Side-chain swaps in a nanobody against dihydrofolate reductase

The target is dihydrofolate reductase from unclassified Queuovirinae: MARPTVKAIVGVGNQGQIGLGTGLPWRSPEDLQFFKRETMGAVCIAGWKTFHSLPTLAGRSVALDPTDVSPEEVVGVFNDRQEIYIIGGAKTYERYAHLIDVWIISRVNFDGMADTYFDYSLLNCAGGHVTKSCHWPPFKEGNEDAKEN

The starting nanobody, numbered sequentially like the target, is: QVQLVESGGGLVQAGGSLRLSCAASGRTSGILRMGWFRQAQGKEREFVATIRWYSGKTYYTNSVKGRFTISRDDATNTVYLQMNSLKPEDTAIYYCAALVLNVGSNPEDLGPRYYWGQGTQVTVSS

Backbone model:
Amino acid sequence: MARPTVKAIVGVGNQGQIGLGTGLPWRSPEDLQFFKRETMGAVCIAGWKTFHSLPTLAGRSVALDPTDVSPEEVVGVFNDRQEIYIIGGAKTYERYAHLIDVWIISRVNFDGMADTYFDYSLLNCAGGHVTKSCHWPPFKEGNEDAKEN
Amino acid sequence: QVQLVESGGGLVQAGGSLRLSCAASGRTSGILRMGWFRQAQGKEREFVATIRWYSGKTYYTNSVKGRFTISRDDATNTVYLQMNSLKPEDTAIYYCAALVLNVGSNPEDLGPRYYWGQGTQVTVSS
Repeated sequence: MARPTVKAIVGVGNQGQIGLGTGLPWRSPEDLQFFKRETMGAVCIAGWKTFHSLPTLAGRSVALDPTDVSPEEVVGVFNDRQEIYIIGGAKTYERYAHLIDVWIISRVNFDGMADTYFDYSLLNCAGGHVTKSCHWPPFKEGNEDAKEN
Repeated sequence: QVQLVESGGGLVQAGGSLRLSCAASGRTSGILRMGWFRQAQGKEREFVATIRWYSGKTYYTNSVKGRFTISRDDATNTVYLQMNSLKPEDTAIYYCAALVLNVGSNPEDLGPRYYWGQGTQVTVSS
């Protein structure tokens, strides 16, 4: 009856940006491809906003986070899995913070406007039960969005 | 995608006992909670008891606390309602319910859903 490893995956701009309106503040094919590679074959848990903004995710299974049900109950459904992913948004990361074993943070070279920001304090959750590690994909100024136009 | 089958209803004298059963079949891996609701003639359906599937934590409506006990058997995906010290006011159709987390690749068809049994009649006579 071992629970799955709970991973969170999030793309973050230079000032902590993670969302604008119903989507991402940026367009980054490399971040999308990284997300796809990391989550392939997995179950992904999404909050309402993120859930309704997603296209069909080929090769992955998605569940809407039922916010009137505890995060522990949701994770319990997946006790037969090796791992599951929390894919956002901000409130969902907060709800699951005390259960997240691994944070996968993708840095996006972006300085523009956003209305939703990553709360870095979640990496130090006071619950005392979160194992943290960060993944930063290689990123150089020469890989700016201007090359993708 | 989940079917629920109730049994155990019937006629009993006030002060008596009944045990209801509800077996879940189909895609049961997503069950979050199971429970019982009831509907008396001419009234709205009301909550009776629920159990959180993985933790075993239980909740009861106030009018049944101390008289009714909900329990489960993980191996058979079955929930039970032991009803003791029955009163005429407990007369109702009792419905089993399951709250299920649906998982898939098409977000437009997904989300938590309730599934319901057909109901079983419980009648408590004076």

All structures and outcomes described here are a model's predictions, plausible but untested by experiment.

1. The first mutant combines I31W in the binder's CDR1 with L101V in its CDR3. I31 only grazes target V77, while L101 nestles against target A63, P66 and F78. The pair scores far below the starting design, which remains the current lead. No reliable binding pose emerges. Valine may be too short for that hydrophobic patch, or tryptophan too bulky at its edge.

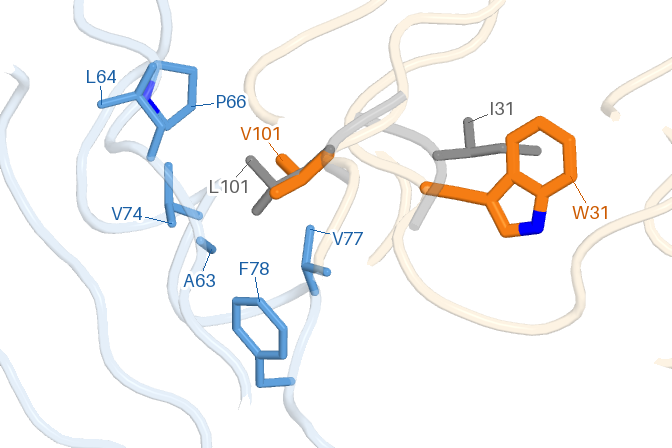
L101V and I31W near target A63, P66, V77 and F78, with old side chains gray, new ones orange and target residues blue. Throughout, dashed lines are the polar contacts of just the one model drawn; the text counts only contacts that most of the models share.

2. L101F enlarges the leucine facing target A63, P66 and F78, and G104D replaces a glycine whose backbone hydrogen-bonds to that of target V62. This mutant scores far below the current lead, and its placement is uncertain. The ring could crowd the patch, while aspartate could disturb the loop shape needed for backbone pairing.

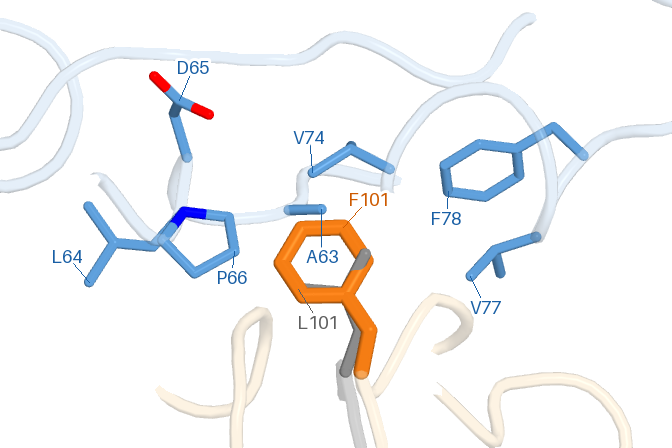
L101F laid onto the earlier pose, near target A63, P66 and F78.

3. S29A and L32F both fall in CDR1. S29 brushes target V77, whereas L32 rests against target V69, E73 and V77. The result scores far below the current lead, with no dependable pose. Since L32 has the more substantial contact, a poorly fitting ring is the likelier cause, though neither swap is tested alone.

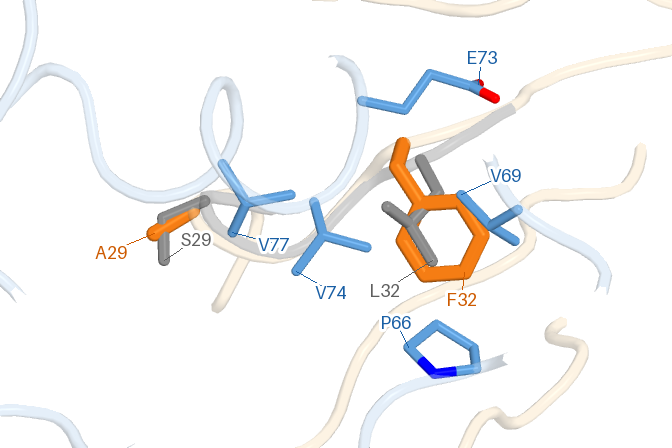
L32F and S29A beside target V69, E73 and V77.

4. R33I replaces a CDR1 arginine that forms a salt bridge with target E73, and N106I replaces a CDR3 asparagine with no consistent target contact. Together they score below the current lead. I33 leans on target V69, I106 finds no regular partner, and binder L32 loses its contact with target E73. The new hydrophobic contact probably does not repay the lost charge pair.

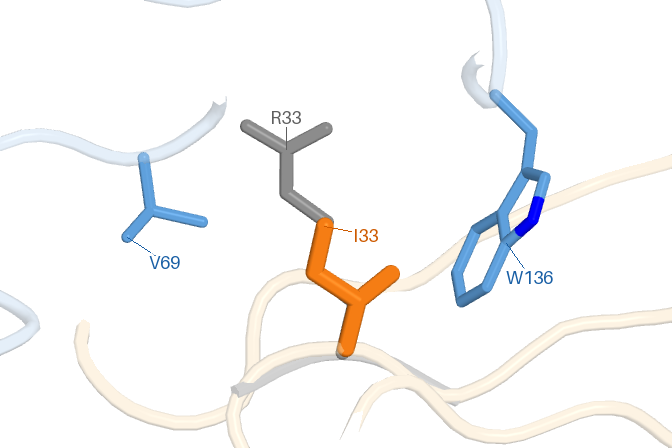
R33I near target V69 and W136, with the old binder laid onto the new pose.

5. R33E, made alone, reverses the charge that pairs with target E73. It scores far below the current lead. E33 scarcely reaches target V69, binder L32 trades target E73 for P66, and binder S55 gains a hydrogen bond to E73. With the previous mutant, this suggests that the acidic surface prefers a positive charge here, accepts a neutral side chain less well and repels a negative one.

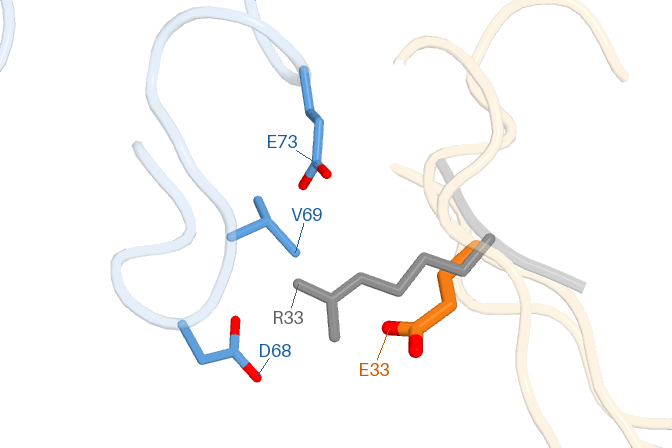
R33E with target D68, V69 and E73.

6. In CDR3, L99Q alters a residue in marginal contact with target V69, and L101M alters the one seated on target A63, P66 and F78. The mutant scores far below the current lead and cannot be placed with confidence. Methionine is hydrophobic but may lack the branched shape this patch suits; alternatively, polar Q99 may unsettle the loop.

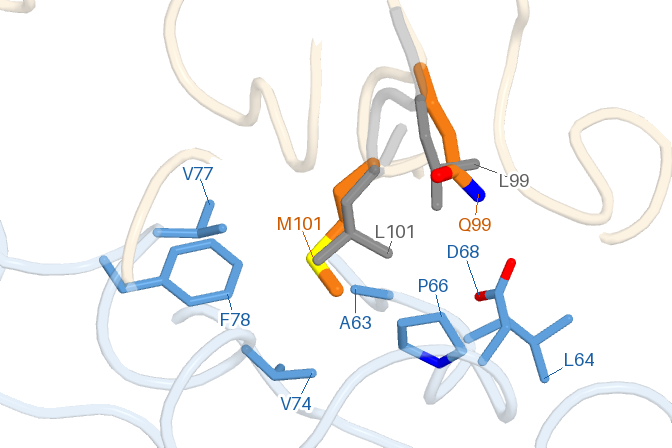
L101M and L99Q near target A63, P66, D68 and F78.

7. L101H comes with G104Y, changing both the leucine on the target's A63, P66 and F78 patch and the glycine paired with target V62. The combination scores far below the current lead. Without a trustworthy pose, the reasons are conjecture: burying polar histidine is costly, and tyrosine may not fit where two backbones meet.

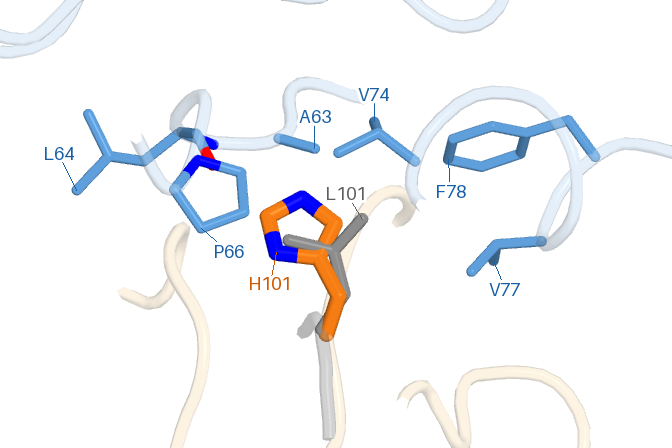
L101H laid onto the earlier pose, among target A63, P66 and F78.

8. L32Q puts an amide where leucine meets target V69, E73 and V77, while Y54F removes the hydroxyl from a CDR2 tyrosine lying on target G76 and V77. These swaps score far below the current lead and leave the pose unresolved. Losing hydrophobic contact at position 32 is a plausible cause, but the hydroxyl may matter too.

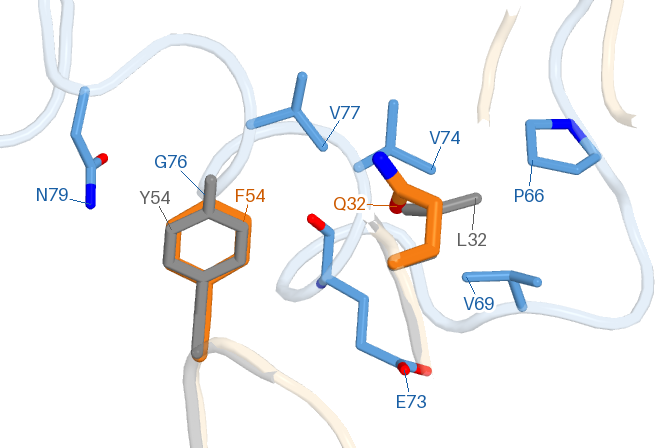
L32Q and Y54F laid onto the earlier pose, near target V69, E73, G76 and V77.

9. P112V replaces a CDR3 proline that sits against target L64 and P66. Scoring above the starting design, this mutant becomes the current lead. V112 keeps only the P66 contact, and the binder shifts on the target. The contacts alone do not explain the gain; freeing the backbone from proline's ring may let the loop settle more comfortably.

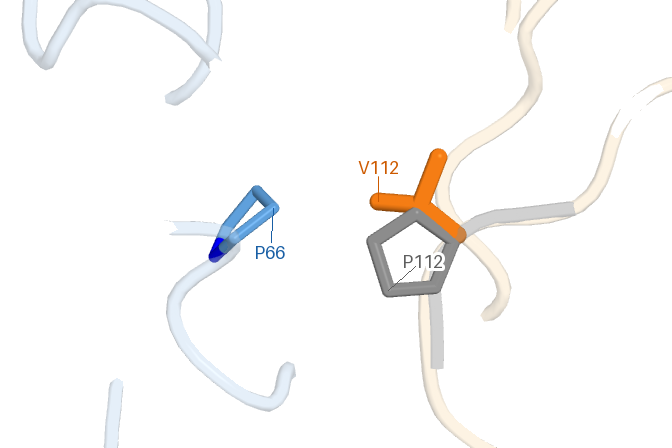
P112V beside target P66, with the old binder laid onto the new pose.

10. R33I is now paired with L99P. In the starting pose, R33 forms its salt bridge with target E73 and L99 skims target V69. The mutant scores far below the current lead, and no convincing pose appears. Isoleucine cannot pair with a carboxylate, and proline may add to the damage by distorting the base of CDR3.

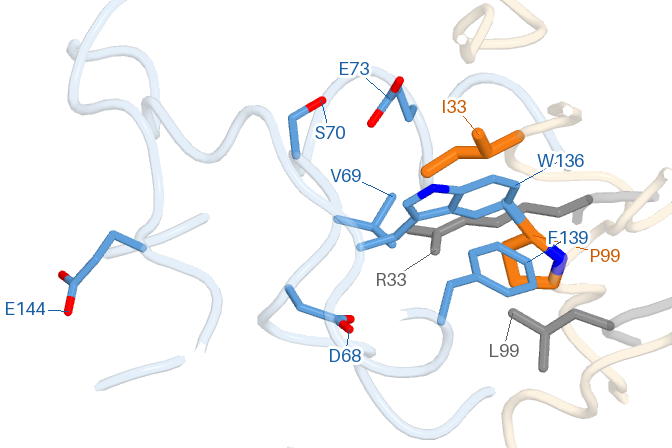
R33I and L99P near target D68, V69, E73 and W136.

11. P107V exchanges another CDR3 proline, this one resting on target F51. It scores about level with the current lead and is not kept. The pose shifts, but V107 still meets F51, which suggests that this contact does not depend on the proline ring.

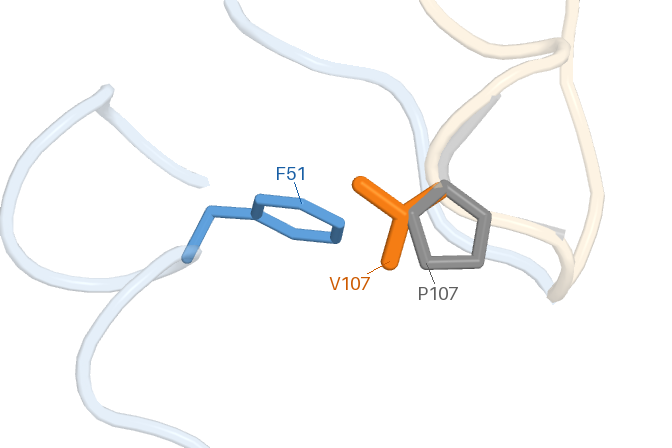
P107V beside target F51.

12. N102L and P107G change CDR3 together. N102 has only a glancing contact with target V62, and P107 lies against target F51. The pair scores above the current lead, so both swaps carry forward. In a shifted pose, L102 lightly touches target V62 and A63, and G107 has no lasting contact. Binder N106 now reaches target F51 and hydrogen-bonds to the backbone of target L54, while binder L101 adds target V77 and binder L110 loses target L64. Glycine's flexibility may allow this rearrangement, though either swap could be responsible.

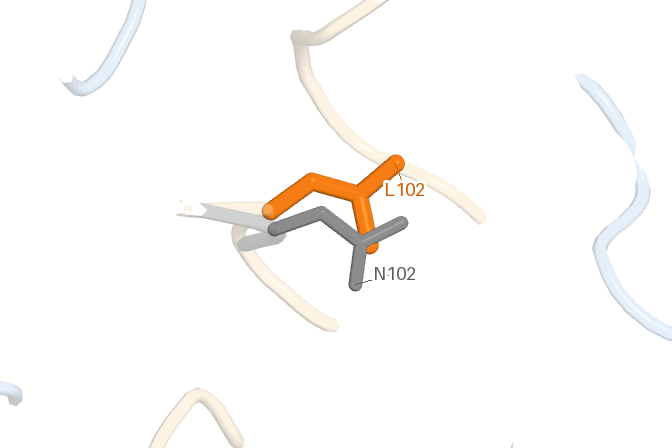
N102L, with the old binder laid onto the new pose and no target residue near enough to draw.

13. L32F returns alongside R113D in CDR3. L32 contacts target V69, E73 and V77; R113 forms a salt bridge with target D145 and lies against target G142 and the like-charged K140. This mutant scores far below the current lead and lacks a credible pose. Both mutants containing L32F behave this way, which casts suspicion on the ring, although aspartate could also repel target D145.

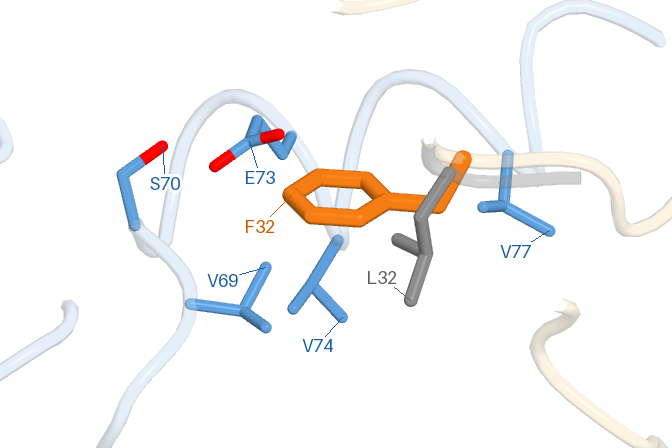
L32F laid onto the earlier pose, near target V69, E73 and V77.

14. G35R in CDR1 accompanies R52K in CDR2. G35 just grazes target W136. R52 forms a salt bridge with target E73, presses against it and target T131, and hydrogen-bonds to the backbone of target S133. The mutant scores above the current lead and takes its place. K52 retains only the packing and salt bridge with E73, and R35 has no consistent target contact. Keeping the positive charge probably makes lysine acceptable, but the contacts do not account for the improvement.

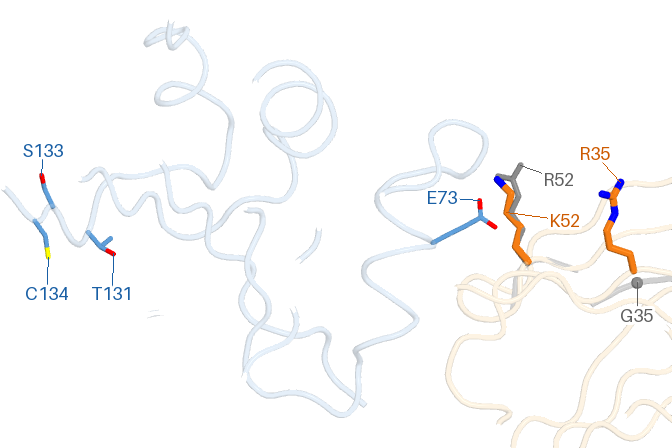
R52K and G35R with target E73, T131 and S133.

15. I31F and L101F introduce two aromatic rings. I31 brushes target V77, and L101 now fits against target A63, P66, V77 and F78. The result scores far below the current lead. F31 stays peripheral, while F101 keeps the leucine's partners and adds target V74. However, binder G104 loses its backbone bond to target V62, and binder N106 loses target F51 and its bond to the target L57 backbone. The larger side chain at 101 may be levering the rest of CDR3 out of place.

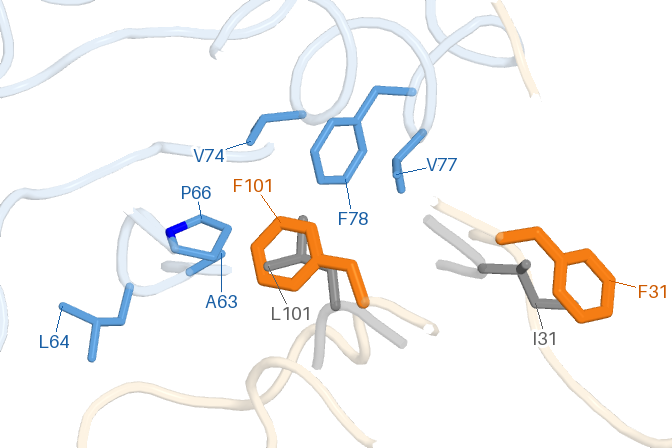
L101F and I31F near target A63, P66, V74, V77 and F78.

16. N106E replaces an asparagine that touches target F51 and V62 and hydrogen-bonds to the target backbone at L54, P55 and L57. The mutant scores roughly even with the current lead, which keeps N106. E106 lies along target L54, P55 and T56 and hydrogen-bonds to T56, while binder L110 gains target V62. A carboxylate cannot donate hydrogen bonds as an amide does, but the new contacts seem to compensate.

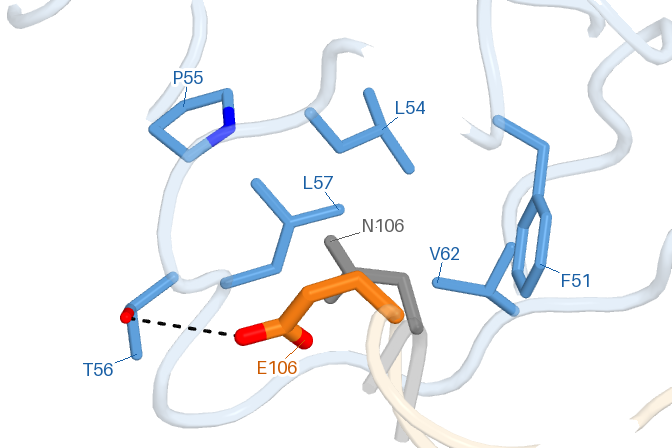
N106E among target F51, L54, P55, T56 and L57.

17. L110V shortens a CDR3 side chain resting on target F51. It scores below the current lead. V110 keeps F51 and adds target L64, and binder V103 gains target S61. Meanwhile, binder N106 loses target V62 and its bonds to the target backbone at P55 and L57. The shorter side chain may draw the loop into a position less suited to N106.

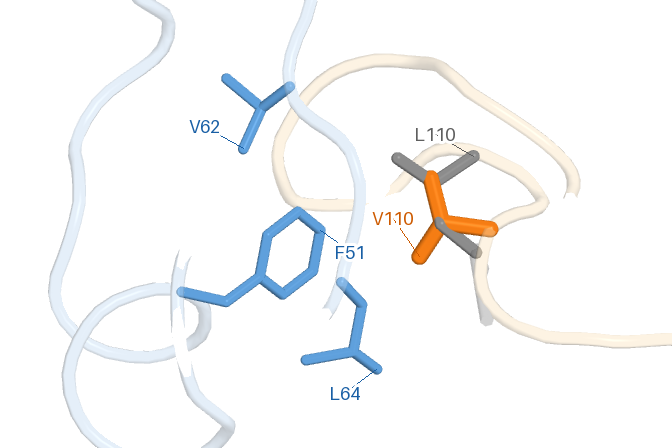
L110V with target F51, V62 and L64.

18. S105T and G111S each add a little bulk to CDR3, where S105 faintly contacts target T56 and G111 skims target L64. The pair scores below the current lead. T105 has no regular partner, S111 meets target L64 and P66, and binder D109 touches and hydrogen-bonds to target H52. Binder L101 loses target A63, however, and binder N106 loses target F51 and its bond to the target L54 backbone. These losses appear to outweigh the additions.

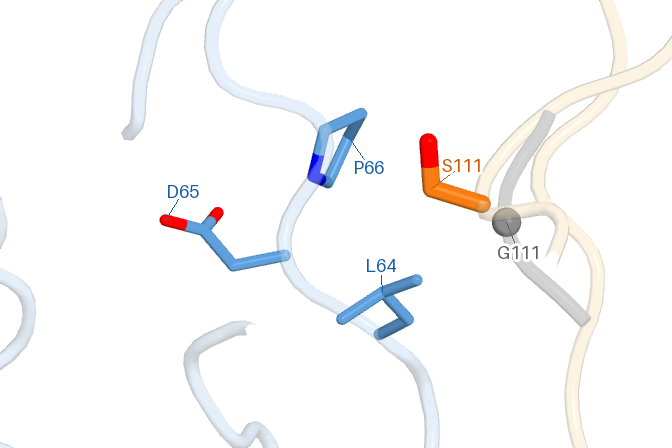
G111S beside target L64, D65 and P66.

The best design overall is mutant 14, which carries G35R, R52K, N102L, P107G and P112V. It scores far above the starting design, and its interface is predicted with confidence.

Its sequence is: QVQLVESGGGLVQAGGSLRLSCAASGRTSGILRMRWFRQAQGKEREFVATIKWYSGKTYYTNSVKGRFTISRDDATNTVYLQMNSLKPEDTAIYYCAALVLLVGSNGEDLGVRYYWGQGTQVTVSS

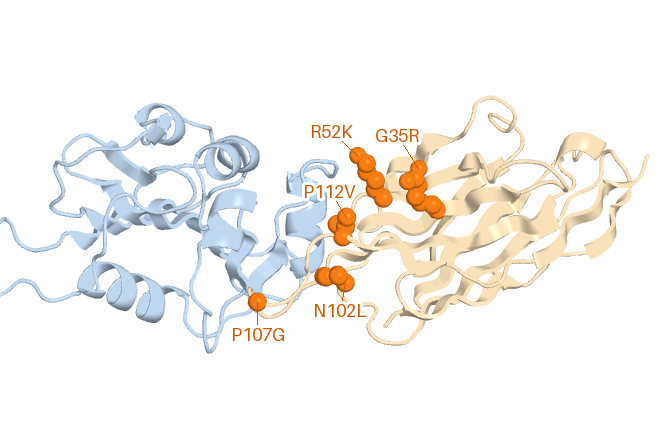
The final complex, with the target pale blue, the binder pale orange and side chains that differ from the start as orange spheres.

The predictions favor a binder that combines positive charge near target E73 with moderately sized hydrophobic side chains. Binder R33 and K52 supply the charge, and binder L32 and Y54 cover the surface around target V77. Binder L101 occupies the patch formed by target A63, P66, V77 and F78, with binder V103 also on F78. Leucine is the safest choice at 32 and 101, although every alternative comes with a second swap.

Further along CDR3, the predictions favor glycine at 104 for backbone pairing with target V62, a hydrogen-bonding asparagine or glutamate at 106 facing the target loop from L54 to L57, leucine at 110 on target F51, and valine over proline at 112 on target P66. Position 107 does not need proline.

They disfavor removing or reversing the charge at binder position 33, aromatic or polar replacements at 32 and 101, and shortening 110. An added contact is not enough to recommend a swap: against this target, it matters whether the rest of CDR3 is predicted to stay seated.